The target is the response regulatory domain-containing protein from Planctomycetota, and the binder is a nanobody; residues are numbered sequentially along each chain.

Target sequence: MSMKIMIVDPDWYFLSQARGILEDCGHQVAQQSDPAEAMERAAQWRPDVILANVELPEVSDGELLGQFAAIRPRPAILLVSALDRFDKAWHAWQRGGDEVLFKPILHPSELHVAIRVARENALCPEKRPAADRFPLAISA

Starting nanobody: QVQLQESGGGLVQPGGSLRLSCAASGSSFSNFIMGWYRQPPGKQREWVATISSSDIIEYADSVKGRFAISRDNAKNTVYLQMNDLKPEDTAVYYCNAYLRGRFSWGQGTQVTVSS

Predicted starting complex, target first:
């Protein structure tokens, strides 16, 4: 079934790759590189799925994620992260994402699976896997 | 649900070497994205290195050429070989893992580089 998918990521290579994968399956894709305008566009267009890059401060602090989660019907929120941003992905996920996709995408199936998992999690938010509190203990 | 245990930390002189180990318990180790972070005294935690499930490796600029991350899926262990250690490398080192919405952090191991 065709979906509306919005991508909030300034990374042009990822945007081109993800758009190609998703449009080949018949999905409608919109990009919004400016997080300040992303909420307004999402509220108007009402995407089924939002991909949101954790490098954006508004994503990593959870503010934009909370706004996206308030849209009705609620979009699934797939966080996107580079490998060196694991800690930002972890903080953003605790604040409202439904799944995380780490770049690079080597196979199109990785994106499709991540979207499917995000959609399932968005429908059943009480099933979100618990994130353990990070301990600050000094190891021996 | 992956439990992580670091080891191999200690006191070493500048220019020395240490190998950190991170043993993972649970299942599906080969599918995890694994990495290392460190927290220097009085500073925020910073990224050191990551190895993906497909063995794609990235390093922080400050350690590139001196540190090497590797994994041994048969032993459920990720390693950080640290060479040419500098006082600036002094920190608590944490390993981390991610798979499908599951984030895990270890308890940390102290590395001190001092004469």
């Amino acid at each position: 079934m065709s979906m509306k998918i919005m991508i909030v990521d300034p990374d042009w290579y990822f945007l081109s790759q993800a758009r190609g994968i998703l449009e080949d399956c018949g999905h409608q894709v919109a990009q919004q590189s400016d997080p300040a305008e992303a909420m307004e566009r999402a509220a108007q267009w009402r995407p089924d799925v939002i991909l949101a890059n954790v490098e954006l401060p508004e994503v990593s602090d959870g503010e934009l994620l909370g706004q996206f989660a308030a849209i009705r019907p609620r979009p699934a929120i797939l966080l996107v992260s580079a490998l060196d941003r694991f800690d930002k992905a972890w903080h953003a996920w605790q604040r409202g994402g439904d799944e995380v996709l780490f770049k690079p995408i080597l196979h199109p199936s990785e994106l499709h699976v991540a979207i499917r998992v995000a959609r399932e999690n968005a429908l059943c938010p009480e099933k979100r896997p618990a994130a353990d509190r990070f301990p600050l203990a000094i190891s021996a | 649900q992956v439990q992580l245990q670091e080891s191999g930390g200690g006191l070493v002189q500048p220019g020395g070497s240490l190998r950190l180990s991170c043993a993972a318990s649970g299942s599906s180790f080969s599918n995890f994205i694994m990495g290392w972070y460190r927290q220097p005294p009085g500073k925020q935690r910073e990224w050191v290195a990551t190895i993906s499930s497909s063995d794609i490796i990235e390093y922080a600029d400050s350690v590139k050429g001196r540190f090497a991350i590797s994994r041994d899926n048969a032993k459920n262990t990720v390693y950080l070989q640290m060479n040419d250690l500098k006082p600036e490398d002094t920190a608590v080192y944490y390993c981390n893992a991610y798979l499908r919405g599951r984030f895990s952090w270890g308890q940390g191991t102290q590395v001190t580089v001092s004469s």

All structures and binding outcomes here come from a structure prediction model; no assay has measured any of them.

Take the starting design as the first incumbent, meaning the best design so far. What does S54Y/Y98H/F103S do, with one mutation in CDR2 and two in CDR3?

The triple mutant is predicted to bind far more weakly, so the incumbent stays. In the incumbent, F103 packs against the target's F86, A89, W90, W93 and V100, while Y98 packs on F86, V100 and F102 and hydrogen-bonds to E99 and to the backbone of V100. S54 only grazes the target's L106. The model cannot place the variant with confidence, so its new contacts are unknown. Swapping a large aromatic for a small polar serine at 103 probably hurts, but the three mutations are not separated.

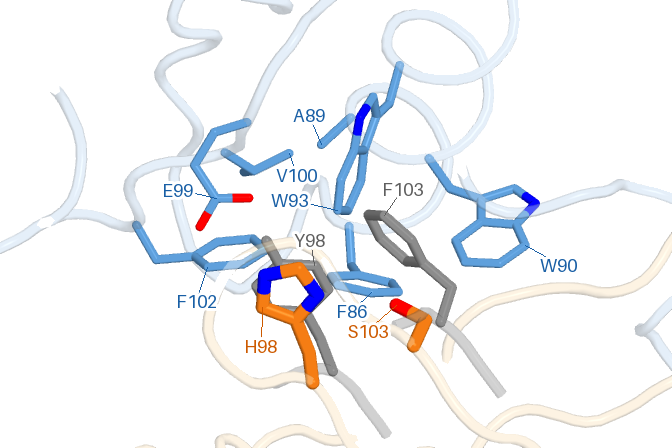
Close-up of Y98H and F103S near the target's F86, W90, W93, E99 and V100, with old side chains in gray, new ones in orange and target residues in blue. Dashes in these pictures mark polar contacts in a single prediction; a bond that most other predictions lack is treated as absent in the text.

Now a single mutation on the same incumbent: F103M, in CDR3. Can methionine stand in for phenylalanine?

Predicted binding is much reduced, and the incumbent is kept. Here the effect belongs to one position. F103 sits among the target's F86, A89, W90, W93 and V100, and the model finds no reliable placement once it becomes methionine. Methionine is also greasy and fairly large, so the likely loss is the aromatic ring, which suits a surface rich in phenylalanine and tryptophan.

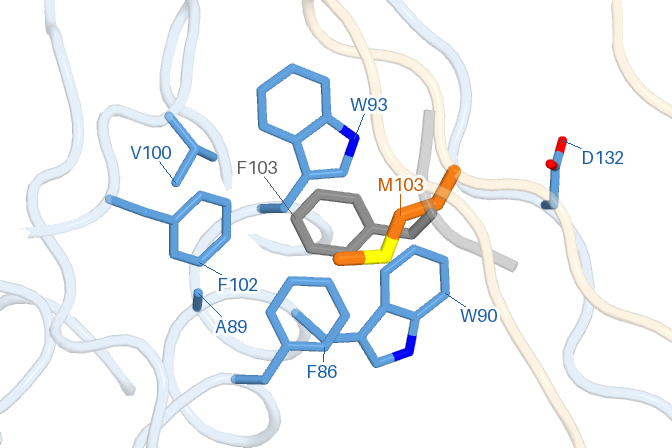
Close-up of F103M with the target's F86, A89, W90, W93 and V100.

What follows from I33Q/Y98M/G101R, which touches CDR1 once and CDR3 twice?

This variant, too, is predicted to bind far more weakly, leaving the incumbent in place. Before the change, I33 packs on the target's L83 and F102, Y98 makes its packing and hydrogen bonds around E99 and V100, and the backbone of G101 hydrogen-bonds to E99. Afterwards no trustworthy pose emerges. Polar glutamine is a poor match for L83 and F102, and methionine cannot hydrogen-bond as tyrosine does, but the step cannot say which mutation matters most.

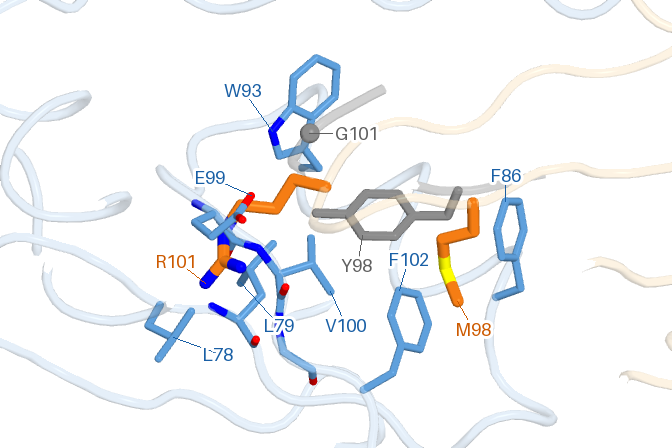
Close-up of Y98M and G101R, the variant laid onto the earlier design's pose, with the target's F86, W93, E99, V100 and F102.

Y98K is tried alone on the incumbent. Lysine is long and positively charged, and the target's E99 is negative. Does the swap work?

It does not carry forward: predicted binding falls by a large margin. Y98 had combined packing on the target's F86, V100 and F102 with hydrogen bonds to E99 and the V100 backbone. The model gives no dependable position for K98, so whether it reaches E99 is unknown. A plausible reading is that a charge attracted to E99 does not make up for the lost aromatic ring beside F86 and F102.

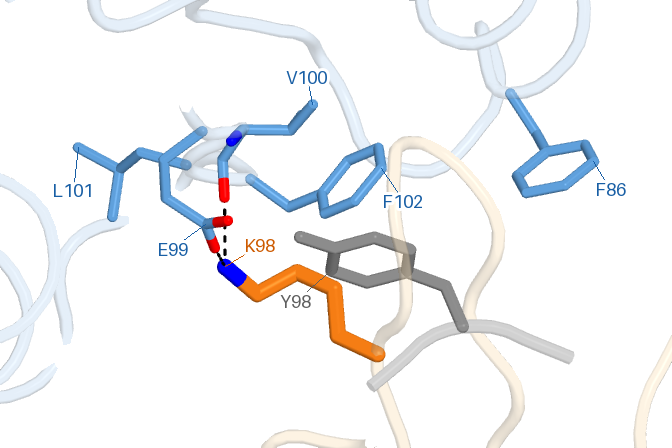
Close-up of Y98K with the target's F86, E99, V100 and F102.

Next comes S54A/I57T/Y98G, two mutations in CDR2 and one in CDR3. How does it compare?

The variant is predicted to bind more weakly, and the incumbent remains. S54 had only a light touch on the target's L106, and I57 had no steady contact at all. Y98 was the busy residue, and glycine has no side chain with which to replace its contacts. That makes Y98G the likeliest source of the loss, though the pose is uncertain and the mutations came together.

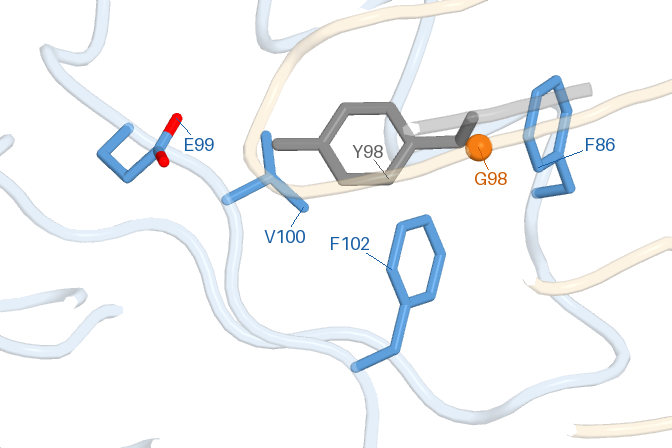
Close-up of Y98G with the target's F86, E99, V100 and F102.

Three CDR3 positions change at once in Y98H/G101K/F103I. What is the result against the same incumbent?

Predicted binding is again far weaker, so nothing is adopted. The incumbent's Y98 and F103 both lie against the target's F86 and V100, and G101 offers a backbone hydrogen bond to E99. None of this can be traced in the variant, whose pose is not reliable. Isoleucine keeps F103's greasy character but not its ring, which may matter beside W90 and W93; the shares of the other two mutations stay open.

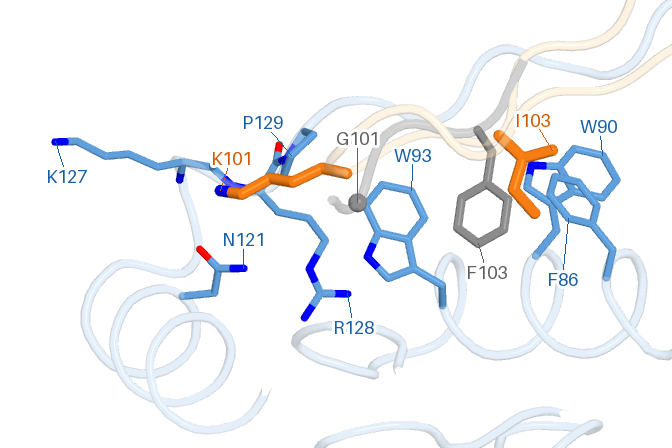
Close-up of G101K and F103I, the variant laid onto the earlier design's pose, with the target's F86, W90, W93 and N121.

How does T50S/S54T/F103L fare, with two mild CDR2 swaps beside one in CDR3?

It is predicted to bind much more weakly, and the incumbent holds. T50 hydrogen-bonds to the backbone of the target's L83 and packs on that residue, S54 grazes L106, and F103 fills its place among F86, A89, W90, W93 and V100. The variant has no confidently modelled contacts to compare. Leucine, like methionine, is greasy without being aromatic, so F103L is a reasonable suspect, but T50S and S54T are not cleared.

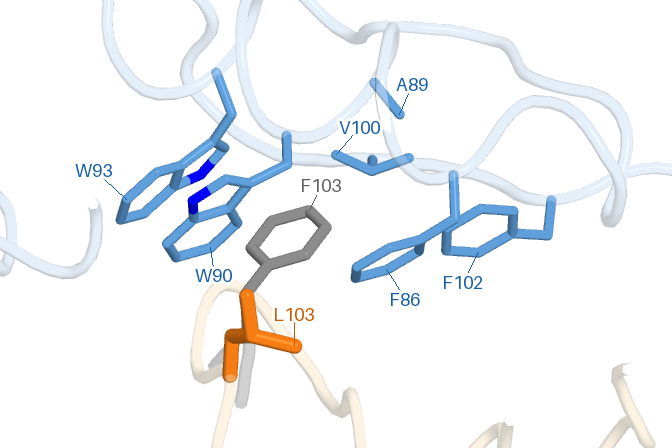
Close-up of F103L with the target's F86, A89, W90, W93, V100 and F102.

What about I56G/I57T/Y98K, which pairs two CDR2 mutations with one in CDR3?

Once more predicted binding is greatly reduced, and the incumbent is unchanged. Y98K is already costly by itself, which could account for much of this. I56G may add to it: I56 packs on the target's L83, P104 and L106, and glycine has no side chain to do so. I57 made no steady contact. With no confident pose for the variant, the split cannot be settled.

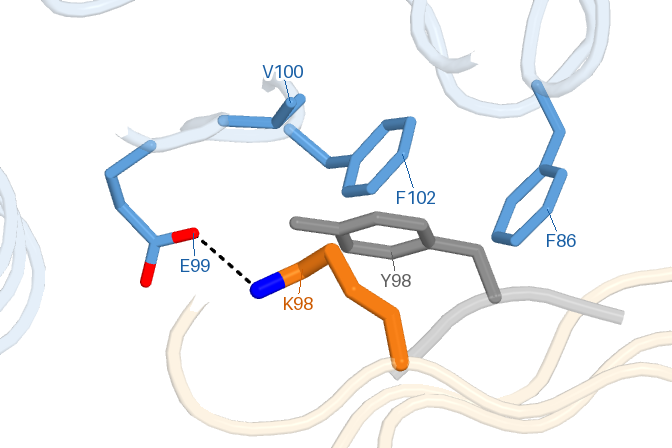
Close-up of Y98K with the target's F86, E99, V100 and F102.

Then A97G/R100V/F103Q, all in CDR3. Does the incumbent survive?

It does, because the variant is predicted to bind far more weakly. A97 merely brushes the target's F86, and R100 lightly meets E99, V113 and V117, whereas F103 has broad packing on F86, A89, W90, W93 and V100. Placing polar glutamine against that greasy, aromatic patch is the probable problem. The model offers no reliable pose with which to test the idea, and the three mutations remain entangled.

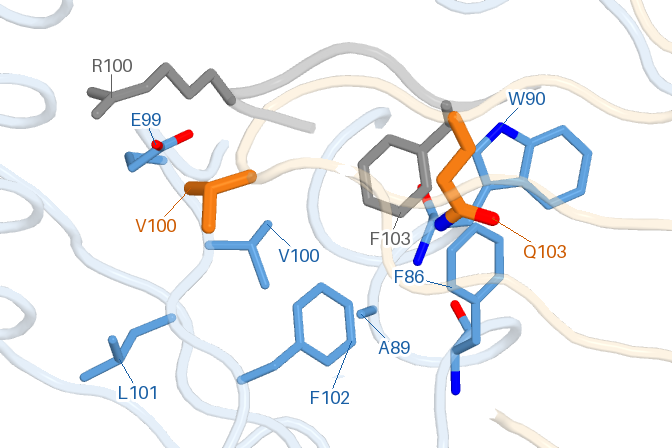
Close-up of R100V and F103Q, the variant laid onto the earlier design's pose, with the target's F86, A89, W90, E99 and V100.

I33V trims one carbon from a CDR1 side chain. Is that enough to matter?

Yes: it is predicted to bind more tightly and becomes the new incumbent. I33 packs on the target's L83 and F102; V33 keeps F102 and gives up L83. Fewer listed contacts do not explain a gain. What can be said is that valine remains greasy, as suits F102, and that a slightly smaller side chain is accepted here.

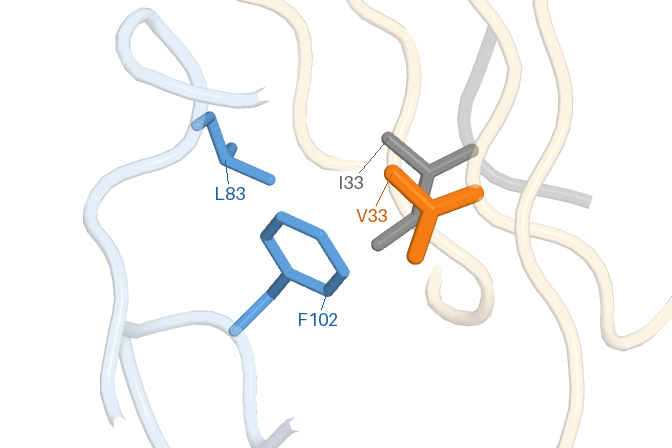
Close-up of I33V with the target's L83 and F102.

With V33 in place, what does E58A/Y98H/L99F do, one mutation in CDR2 and two in CDR3?

Predicted binding is improved, and all three mutations are carried forward. E58 had packed on the target's L83 while sitting close to D84, which is also negative; A58 keeps the L83 packing without the charge. H98 still packs on F86, V100 and F102 and hydrogen-bonds to E99, though it drops the bond to the V100 backbone. F99, like L99, has no steady contact. Elsewhere, S54 now packs on L106 and R100 on V117. Relief of the repulsion with D84 is a sensible inference, but no step isolates it.

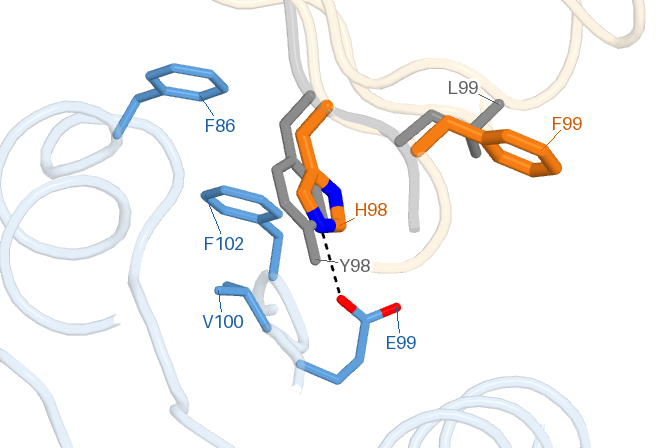
Close-up of Y98H and L99F with the target's F86, E99, V100 and F102.

S30T/F32N/S54A is made on this new incumbent, with two mutations in CDR1 and one in CDR2. Which way does it go?

Neither way: predicted binding is essentially unchanged, and the incumbent stays. Positions 30 and 32 have no steady contact before or after. S54 had packed on the target's L106 and hydrogen-bonded to E110, while A54 only skims both. Alanine cannot make that side-chain hydrogen bond, yet the total holds level, which suggests the bond contributes little, unless another of the mutations compensates.

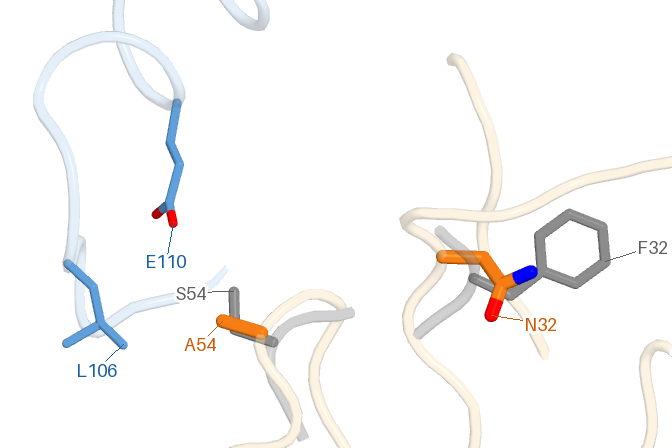
Close-up of F32N and S54A with the target's L106 and E110.

I56L, in CDR2, only rearranges the branching of a greasy side chain. What does it do alone?

The mutant is predicted to bind more weakly and is set aside. L56 packs on the target's P104 and L106, just as I56 does. R45 even gains a salt bridge with D87, while S54 loses its packing on L106. These contacts do not clearly account for the drop; a small difference in side-chain shape may be involved, but that is a guess.

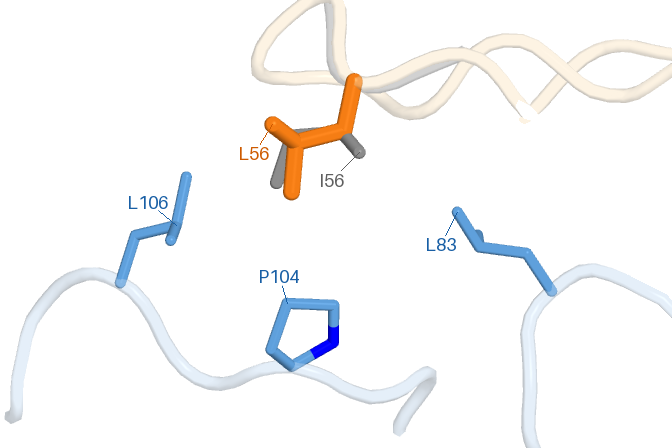
Close-up of I56L with the target's L83, P104 and L106.

Does I56L behave differently in company, as S53Y/D55G/I56L, all within CDR2?

Here as well predicted binding is reduced, and the incumbent is retained. Y53 gains something S53 lacked, packing on the target's E110 and hydrogen-bonding to it. In exchange, S54 loses both its E110 hydrogen bond and its L106 packing. L56 keeps P104 and L106, and position 55 touches nothing steadily in either form. The new tyrosine contact may largely replace the one S54 gives up, rather than add to it.

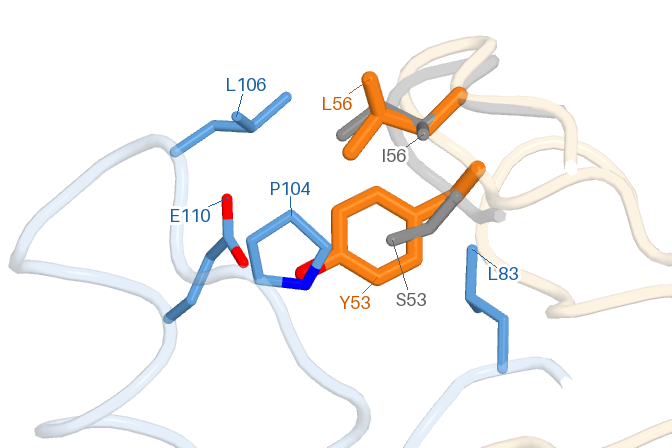
Close-up of S53Y and I56L with the target's L83, P104, L106 and E110.

D55S/I56S/H98L combines two CDR2 mutations with one in CDR3. What is the outcome?

Predicted binding is far weaker, and the incumbent is untouched. S56 only grazes the target's L83, P104 and L106, where I56 had packed firmly on the last two. L98 still packs on F86, V100 and F102 but loses the hydrogen bond to E99. Contacts made by Y37, S52 and W105 also disappear, and a new salt bridge from R100 to E120 does not offset the losses. Leucine cannot hydrogen-bond through its side chain and serine is too small and polar for P104 and L106, so both swaps plausibly contribute.

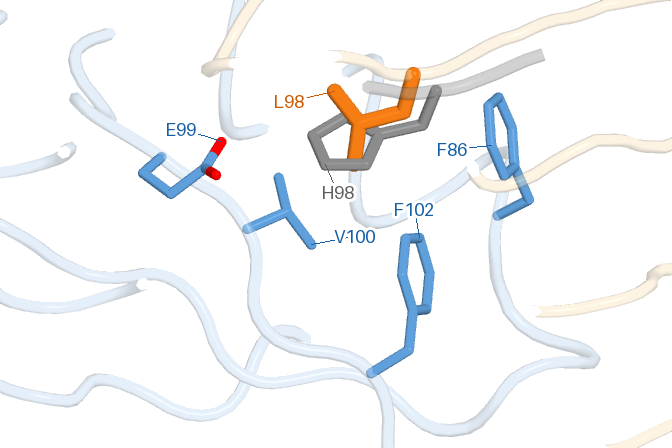
Close-up of H98L with the target's F86, E99, V100 and F102.

I56L returns in M34V/I56L/I57T, with one mutation in CDR1 and two in CDR2. How does this trio do?

It is predicted to bind more tightly, and it replaces the incumbent. L56 keeps its packing on the target's P104 and L106, while V34 lightly touches F86 and T57 lightly touches L83. Nearby, V33 and T50 now pack on F86, and R45 packs on W90. There are losses too: Y37's hydrogen bond to the F86 backbone, and S54's contacts with L106 and E110. Since I56L alone weakens predicted binding, its partners must change the balance, perhaps through the extra greasy packing around F86, but neither partner is tested singly.

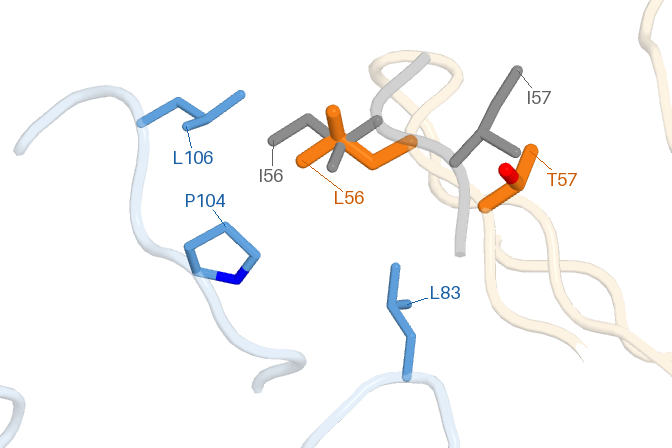
Close-up of I56L and I57T with the target's L83, P104 and L106.

On this incumbent, what does S30T/S53Y/S54A change, with one mutation in CDR1 and two in CDR2?

Very little: predicted binding is level with the incumbent, which is kept. Y53 again packs on the target's E110 and hydrogen-bonds to it. A54 touches L106 faintly, where S54 had faintly touched both L106 and E110, and position 30 stays out of contact. A polar contact with E110 can evidently be modelled without any predicted benefit, possibly because it sits at the margin of the interface.

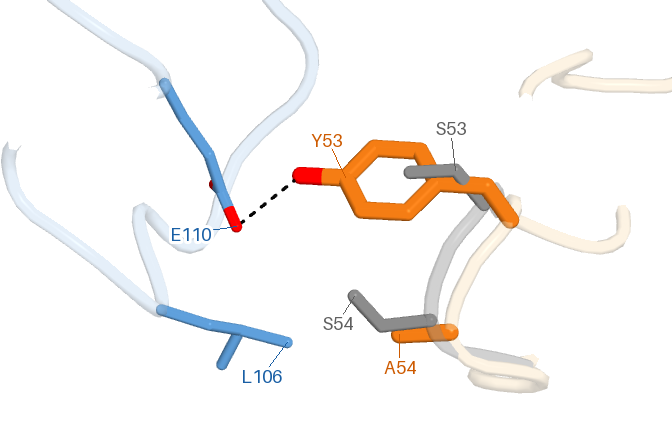
Close-up of S53Y and S54A with the target's L106 and E110.

V33D/G35D/F103R brings charge to two CDR1 positions and one in CDR3. Does the target accept it?

Predicted binding drops sharply, and the incumbent stands. V33 packs on the target's F86 and F102, G35 brushes F86, and F103 packs on F86, W90, W93 and V100. These are greasy surroundings, where burying a charge is generally costly. That is the likely reason, although the variant has no confident pose and the three mutations are not separated.

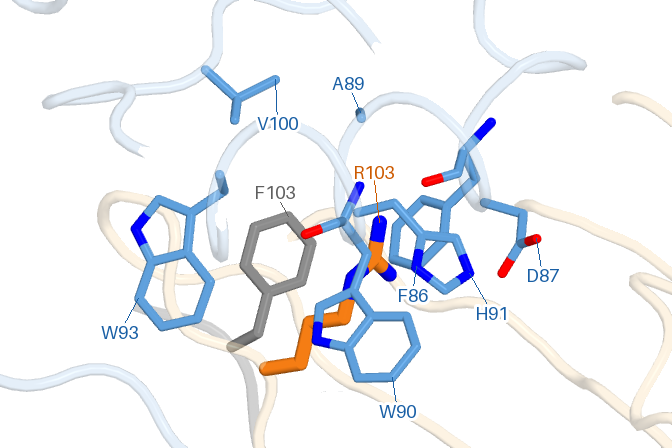
Close-up of F103R, the variant laid onto the earlier design's pose, with the target's F86, W90, H91, W93 and V100.

Which design, then, is the overall best? It is the starting nanobody carrying I33V, E58A/Y98H/L99F and M34V/I56L/I57T, and it is predicted to bind far more tightly than the start.

Final nanobody: QVQLQESGGGLVQPGGSLRLSCAASGSSFSNFVVGWYRQPPGKQREWVATISSSDLTAYADSVKGRFAISRDNAKNTVYLQMNDLKPEDTAVYYCNAHFRGRFSWGQGTQVTVSS

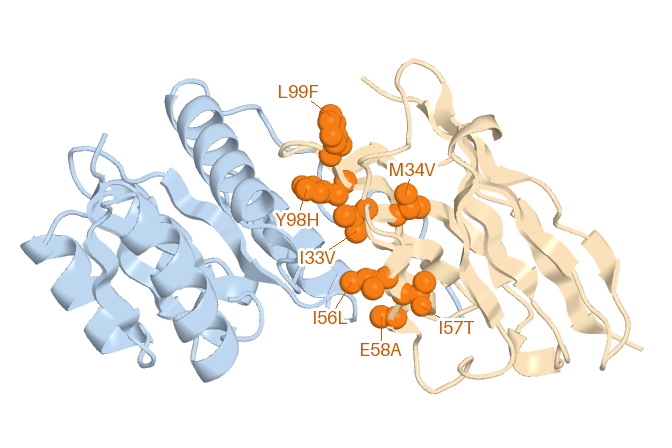
The whole final complex, with the target in pale blue, the binder in pale orange and the side chains that differ from the start as orange spheres.

What does this target want from a binder? The predictions favor a greasy, aromatic center with polar contacts around it. Position 103 calls for phenylalanine, against the target's F86, W90, W93 and V100: methionine alone is costly, and every variant with serine, isoleucine, leucine, glutamine or arginine there also does much worse. Position 98 favors an aromatic side chain that can hydrogen-bond to E99. Tyrosine and histidine both appear in leading designs, lysine alone fails, and methionine, glycine and leucine occur only in weaker combinations.

Position 33 favors a compact greasy residue such as valine, facing F86 and F102. Position 56 needs a greasy side chain for P104 and L106, with leucine helping only in the right company. At 58, small, neutral alanine appears in the improved design and avoids placing a negative charge near D84, though its own share is unproven. G101 uses its backbone to reach W93 and E99, and bulky replacements there appear only in failed combinations. In the final model, R45 and R102 form salt bridges with D87 and E126, so positive charge looks suited to those acidic spots.

The predictions advise against charged or polar side chains in the greasy center, and against relying on extra contacts with E110, which bring no predicted gain at 53 or 54.